Target, a surface-adhesin protein E-like domain-containing protein from Pseudomonadota: MHKIFYLSVFFFLFPSHVFSEWNVIAENEEAKIFVDPGSIRKVDKGVKSIWALKNFKKDNRKINSRQFKLEFDCENDEFRRMIRVSFSGHFSSGLPIKDYFKPEDWRSIDDDELFKALFQKTCKKIN

Starting nanobody, numbered sequentially: QVQLQESGGGLVQPGGSLRLSCIASGRTEDLYYMGWFRQVPGKERTFVSGILLEGDLTYYVNSVKGRFTISRDRAKNTVYLQMNSLKPEDTAVYYCAAVSDVSDTDYWGQGTQVTVSS

Structure prediction before any mutation:
Amino acid sequence: MHKIFYLSVFFFLFPSHVFSEWNVIAENEEAKIFVDPGSIRKVDKGVKSIWALKNFKKDNRKINSRQFKLEFDCENDEFRRMIRVSFSGHFSSGLPIKDYFKPEDWRSIDDDELFKALFQKTCKKIN
Amino acid sequence: QVQLQESGGGLVQPGGSLRLSCIASGRTEDLYYMGWFRQVPGKERTFVSGILLEGDLTYYVNSVKGRFTISRDRAKNTVYLQMNSLKPEDTAVYYCAAVSDVSDTDYWGQGTQVTVSS
Repeated sequence: MHKIFYLSVFFFLFPSHVFSEWNVIAENEEAKIFVDPGSIRKVDKGVKSIWALKNFKKDNRKINSRQFKLEFDCENDEFRRMIRVSFSGHFSSGLPIKDYFKPEDWRSIDDDELFKALFQKTCKKIN
Repeated sequence: QVQLQESGGGLVQPGGSLRLSCIASGRTEDLYYMGWFRQVPGKERTFVSGILLEGDLTYYVNSVKGRFTISRDRAKNTVYLQMNSLKPEDTAVYYCAAVSDVSDTDYWGQGTQVTVSS
């Protein structure tokens, strides 16, 4: 059973888990993906869920960040979005301006560059 | 329909602390987000802190990180804002807000005054 998460923290005492638990896990020209490694849960055989924040790099967008709850099928190399909440500000600042709580159909992990990088870390293919 | 009631505001000296509370009542089971905003007279409301209720994920504007902490008590339908190391620039009316996944409108409290003065 894998209960150890990648928490890139020094042994400093921080006042909030928000500062120490959100790590940049993946990046391209448009966005960075931040994860809460403590949010990883086994939800079915070979299926894990995780919370991830996509933070867009430029300010000239209507939506500047999105909070996702994702499921990864580690056996079939697929993902789906369970929850998507869109914010006008970076790092989920401001009120949510658009939301989606209906699970999507499973898709190949090759369809999304940033979520593929997160999948590789979450599923640890040694499991 | 959701009603929000804030409390905990007041007058405090710089470096002091206050704890704001926001109690939600009514149809609270459809709420997915609660947050705190603040407003200085003559200016628009600005984001302070928020919590996404599904995963208890918390967010902060940069100017309050490390000083303010948002939390909630699920049993009481209450969200708190612990405000430490208060500065004069934190003086504002603080509003609780909530968002529902089934309503087209956002919910707001009446506001509570926070004054940080020497």

The structures and binding effects described here were all inferred by computation, and none was measured.

## Variant 1

G55D+L57R altered the binder's CDR2, where G55 grazed target W51 and L57 lay against target W22, W51 and Q67. Predicted affinity decreased sharply, and the starting design remained the template. The variant could not be placed reliably on the target, so there were no new contacts to explain the loss.

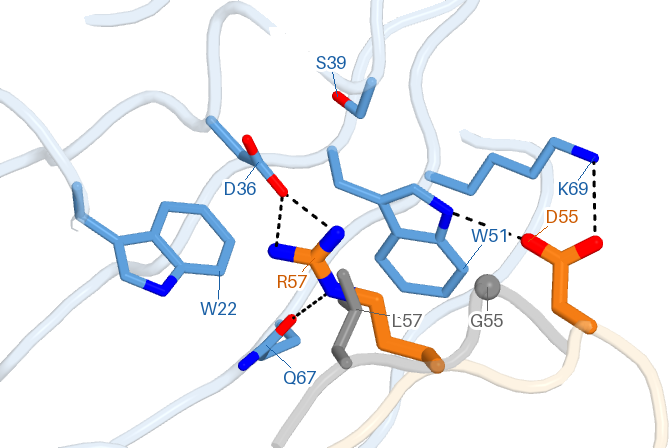
G55D and L57R near target W22, D36, W51, Q67 and K69, with old side chains in gray, new ones in orange and target residues in blue. Only one of the repeated predictions is pictured each time, with dashes for its possible hydrogen bonds; the description keeps to bonds found in a majority of the models.

## Variant 2

Y32N+L52Y+D106V changed one residue in each CDR. Y32 had touched target V85, P96 and F101 and hydrogen-bonded to D99, L52 had met target W51 and V85, and D106 target L95. The result was a large decrease in predicted affinity. No dependable binding mode emerged; crowding by the larger tyrosine at 52 was one possible cause.

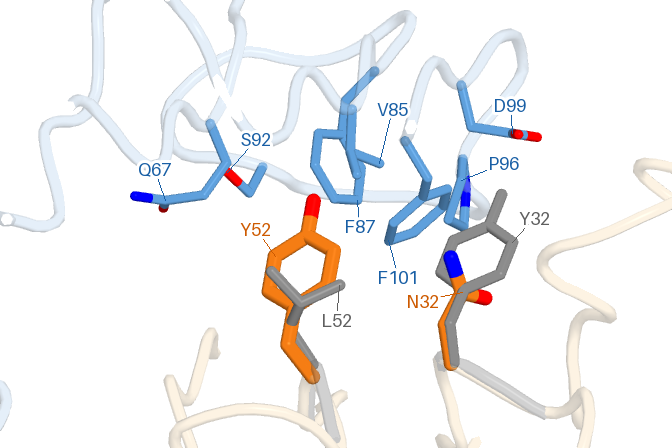
L52Y and Y32N overlaid on the template's pose, near target V85, P96, D99 and F101.

## Variant 3

L57R+Y59F+D104W spanned CDR2 and CDR3. L57 had contacted target W22, W51 and Q67, Y59 had touched target S92 and hydrogen-bonded to Q67, and D104 had no stable partner. Predicted affinity increased, and this variant became the template.

R57 formed a salt bridge with target D36 and a hydrogen bond to Q67 while staying against W51. F59 nestled among target Q67, F87 and S92, and W104 covered target P96, I97 and K98. The new charge pair and aromatic packing probably outweighed the contacts lost elsewhere, which included Y32 with target F101, Y33 with target F87 and E54 with target W51.

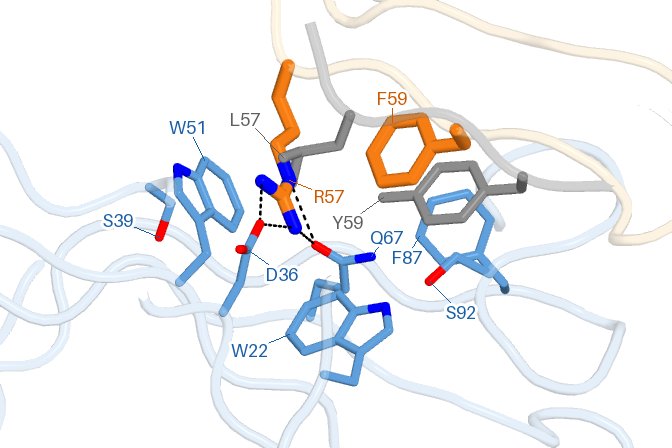
L57R and Y59F beside target D36, W51, Q67, F87 and S92.

## Variant 4

Y33N+F59V replaced a CDR1 ring resting on target L95 and P96 and a CDR2 ring against target Q67, F87 and S92. Predicted affinity fell steeply. The binder's position became uncertain, perhaps because the shorter side chains could not fill the space left by two aromatics.

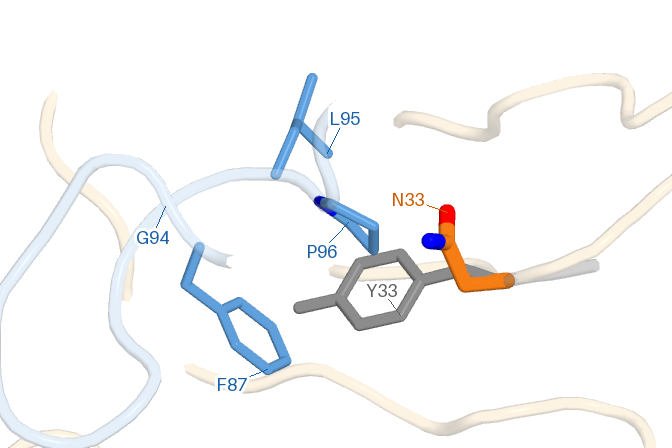
Y33N overlaid on the template's pose, near target F87, L95 and P96.

## Variant 5

Y32N+G55D changed a CDR1 tyrosine that by now touched only target P96 and a CDR2 glycine with no lasting contact. An increase in predicted affinity made this the new template.

N32 had no steady partner, whereas D55 lay against target W51 and I83 and formed a salt bridge with K69. Binder E54 also gained target I83, and binder A97 reached target L95. The new charge pair plausibly helped, although it was not tested alone. Both substitutions had appeared in unfavorable combinations earlier, suggesting that the accompanying residues mattered.

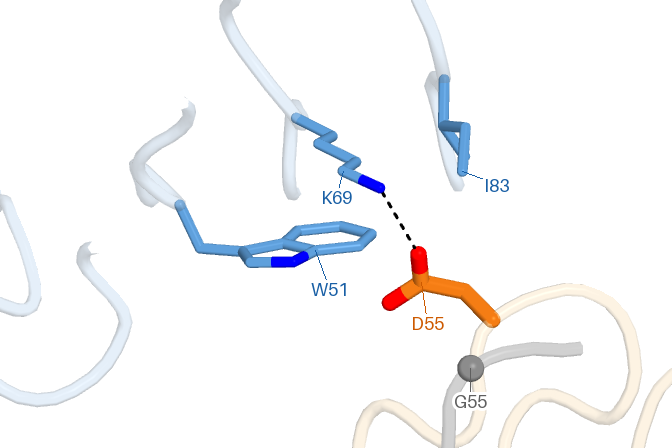
G55D beside target W51, K69 and I83.

## Variant 6

E54D+A97W+D106G involved a CDR2 contact with target I83 and two CDR3 contacts with target L95. Predicted affinity decreased greatly, and no credible complex was obtained. Tryptophan may have been too bulky for the alanine's space, while glycine may have loosened the loop.

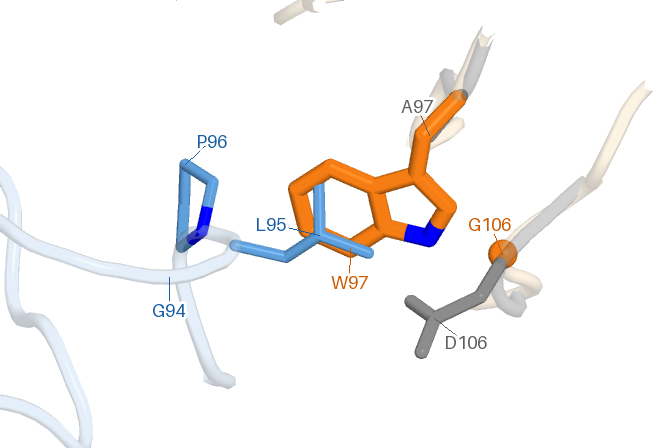
A97W and D106G overlaid on the template's pose, near target G94, L95 and P96.

## Variant 7

R57T+F59L exchanged two CDR2 residues: R57 had engaged target D36, W51 and Q67, and F59 target Q67, F87 and S92. A large drop in predicted affinity followed, with no trustworthy pose. Threonine could not supply arginine's charge or reach, and leucine lacked a flat ring, so either could have contributed.

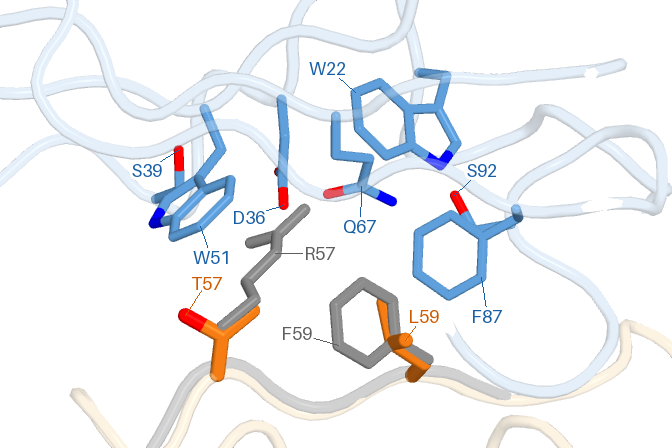
R57T and F59L overlaid on the template's pose, near target D36, W51, Q67 and F87.

## Variant 8

R57L+W104N restored the original leucine in place of the arginine contacting target D36, W51 and Q67, and replaced the CDR3 tryptophan lying along target P96, I97 and K98. Predicted affinity decreased markedly.

The binder shifted. L57 touched target W22 and W51 without the salt bridge or hydrogen bond, and N104 kept only target K98. Binder E54 and D55 both lost target I83. Leucine's nonpolar packing apparently could not offset these combined losses.

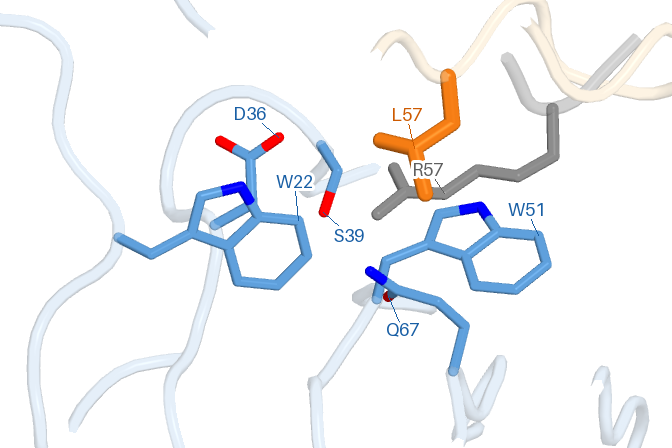
R57L beside target W22, D36, W51 and Q67.

## Variant 9

Y33I+D106Y altered CDR1 and CDR3 residues that shared target L95, with Y33 also touching target P96. Predicted affinity was much lower than the template's.

In a displaced pose, I33 met target P96 and K98, while Y106 touched target L95 and hydrogen-bonded to the P96 backbone. Binder F37, F47 and F59 lost target G94, S93 and S92, respectively. The new contacts seemed to come at the expense of the fit along this target loop.

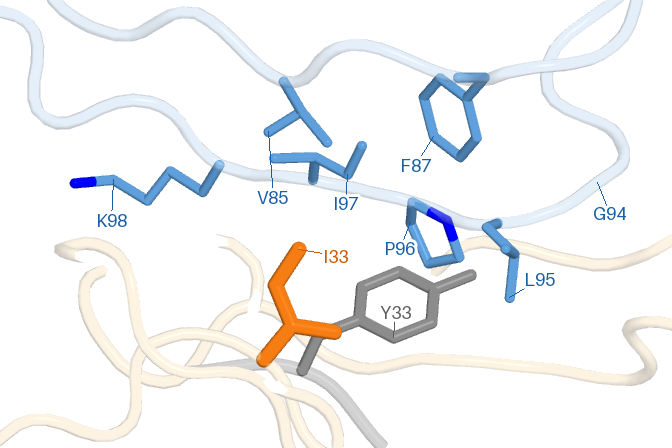
Y33I beside target F87, L95, P96 and K98.

## Variant 10

Before D55E+F59V+D106T, D55 had engaged target W51, K69 and I83, F59 target Q67, F87 and S92, and D106 target L95. The combination strongly decreased predicted affinity.

E55 kept the salt bridge to target K69 and hydrogen-bonded to W51, but left I83. V59 reached only target S92, and T106 still touched target L95. Reduced CDR2 packing was a likely cause, even with the charge pair intact.

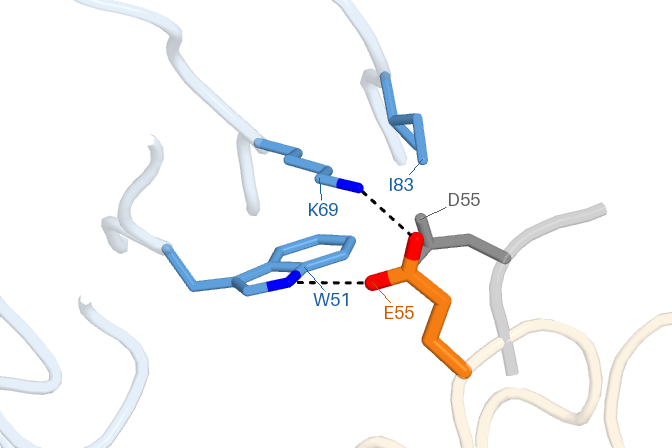
D55E beside target W51, K69 and I83.

## Variant 11

R57N+W104Y replaced the arginine paired with target D36 and the tryptophan over target P96, I97 and K98. Predicted affinity dropped far below that of the template. The interface could not be modelled with confidence, though a missing positive charge and a smaller ring were both plausible liabilities.

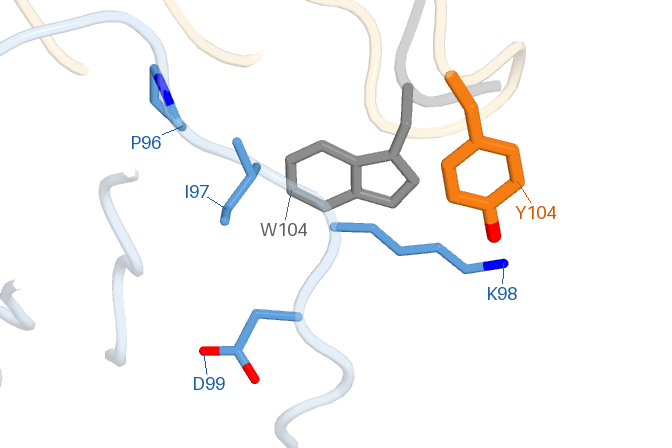
W104Y overlaid on the template's pose, near target P96, I97 and K98.

## Variant 12

Y33N+L52F changed the CDR1 contact with target L95 and P96 and a CDR2 contact with target W51 and V85. There was a steep decrease in predicted affinity, and the binding mode was unresolved. Asparagine may have left a gap at one site while phenylalanine overfilled the other.

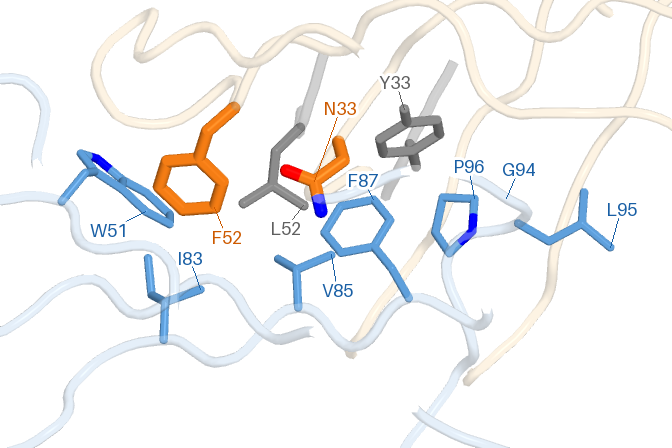
L52F and Y33N near target W51, V85, L95 and P96.

## Variant 13

In Y33D+D55S, the outgoing tyrosine had covered target L95 and P96, and the outgoing aspartate had met target W51, I83 and K69. Predicted affinity decreased sharply, with no reliable placement. A carboxylate facing nonpolar side chains was probably costly, and serine offered no charge for target K69.

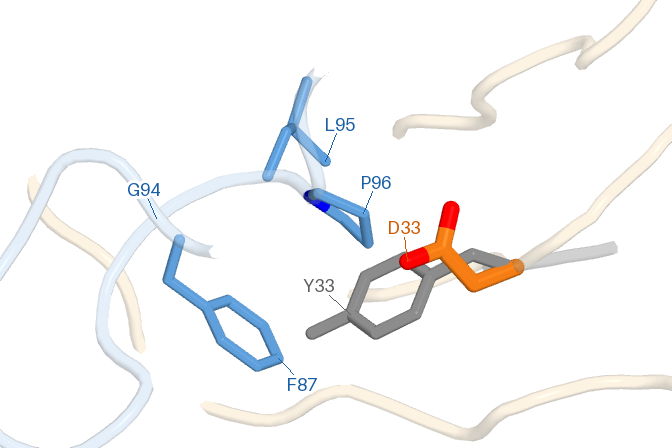
Y33D overlaid on the template's pose, near target F87, L95 and P96.

## Variant 14

D55F+W104Y exchanged the CDR2 partner of target W51, I83 and K69 and the CDR3 partner of target P96, I97 and K98. The decrease in predicted affinity was large.

F55 still lay against target W51 and I83 but could not form the salt bridge, and Y104 retained only target K98. This suggested that the charge at 55, the broader ring at 104, or both had been valuable.

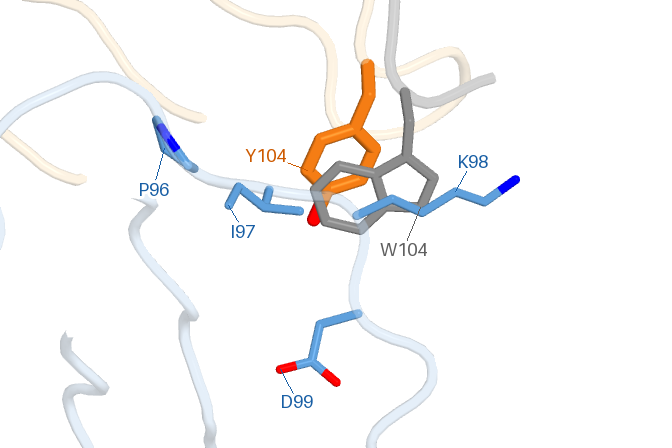
W104Y beside target P96, I97, K98 and D99.

## Variant 15

Y33V+D55T put small, branched side chains where Y33 had touched target L95 and P96 and D55 had paired with target K69. Predicted affinity fell substantially, and no convincing pose was found. Valine's nonpolar surface may have been too small to stand in for a ring, but the lost charge was an equally possible cause.

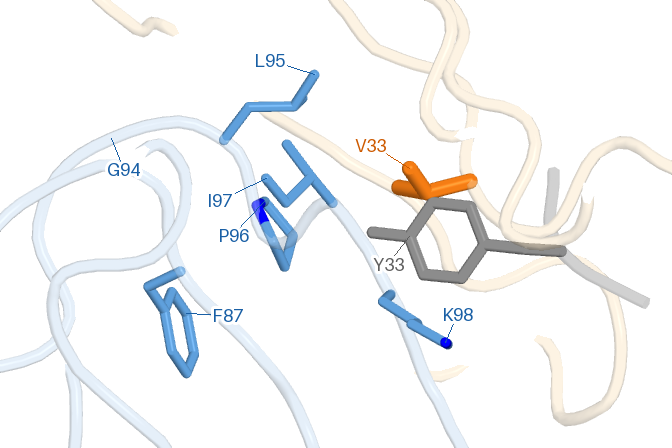
Y33V near target F87, G94, L95 and P96.

## Variant 16

Y33F+L52G removed the hydroxyl from the ring on target L95 and P96, along with the whole side chain facing target W51 and V85. Predicted affinity decreased greatly, leaving the binder's orientation in doubt. Glycine probably opened a cavity and made CDR2 more flexible, though a role for the hydroxyl could not be excluded: Y33 had hydrogen-bonded to the target G94 backbone in the starting design.

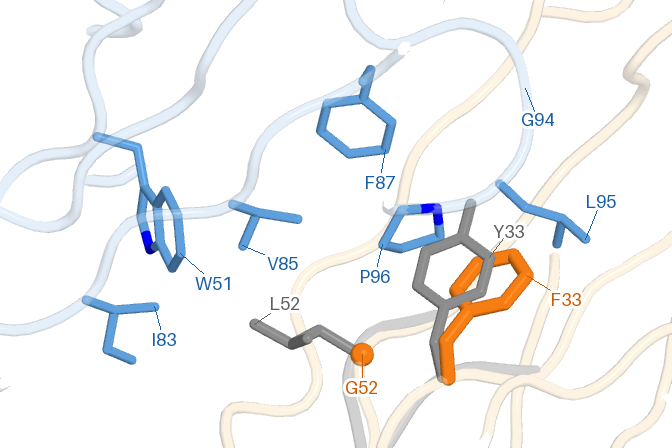
Y33F and L52G overlaid on the template's pose, near target W51, V85, G94 and L95.

## Variant 17

S103D+D106E lay entirely in CDR3, where S103 had no persistent contact and D106 touched target L95. Predicted affinity increased, and both substitutions entered the template. D103 likewise lacked a stable partner and E106 still touched target L95, so the contacts did not explain the gain.

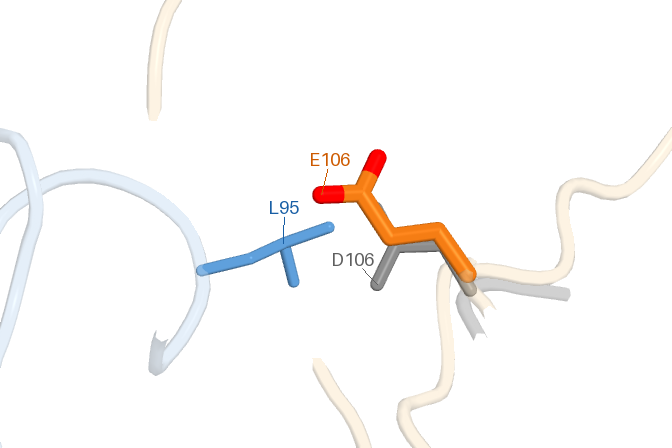
D106E beside target L95.

## Variant 18

Y33P+L52E+E106R involved all three CDRs. In the current template, Y33 touched target F87, L95 and P96, L52 target W51 and V85, and E106 target L95. A large decrease in predicted affinity resulted, without a well-defined complex. Proline may have distorted CDR1, glutamate likely suited its nonpolar surroundings poorly, and the charge reversal at 106 could not be judged separately.

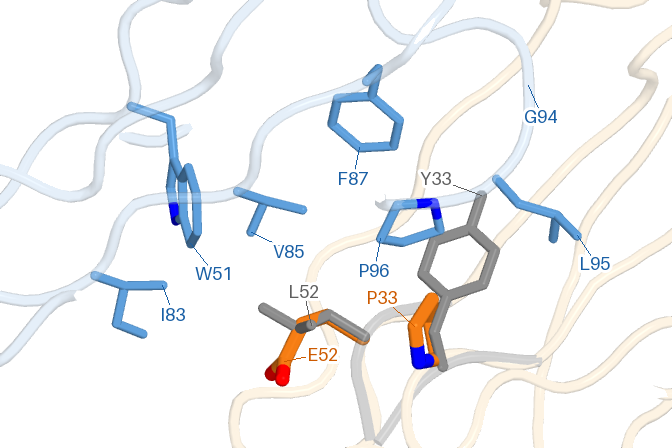
Y33P and L52E overlaid on the template's pose, near target W51, V85, F87, L95 and P96.

## Final design and target preferences

Variant 17 was the best overall, carrying Y32N+G55D+L57R+Y59F+S103D+D104W+D106E. Its interface was modelled with confidence, and its predicted affinity was far above that of the starting design.

Final sequence: QVQLQESGGGLVQPGGSLRLSCIASGRTEDLNYMGWFRQVPGKERTFVSGILLEDDRTFYVNSVKGRFTISRDRAKNTVYLQMNSLKPEDTAVYYCAAVSDVDWTEYWGQGTQVTVSS

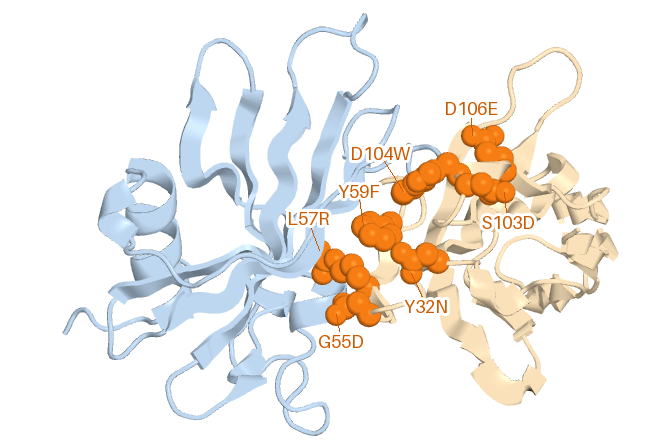
The whole final complex, with the target in pale blue, the binder in pale orange and side chains that differ from the start as orange spheres.

The predictions favored broad, largely aromatic coverage of the target loop from S92 to K98. Binder Y33 covered target L95, P96 and nearby F87, while W104 extended along target P96 to K98. Framework F37 and F47 lined target S93 to L95, and binder A97, V99, E106 and W108 also gathered around target L95.

Against the target's strands, the predictions favored complementary charges alongside close packing in CDR2. That meant arginine at 57 for target D36 and Q67, aspartate at 55 for target K69, a medium-sized nonpolar leucine at 52 for target W51 and V85, and phenylalanine at 59 for target Q67, F87 and S92.

Because no substitution was tested alone, these preferences remained inferences from combinations. The predictions argued against replacing binder Y33 or L52, shrinking the rings at 59 or 104, adding bulk at 97, or giving up either salt bridge once it had formed.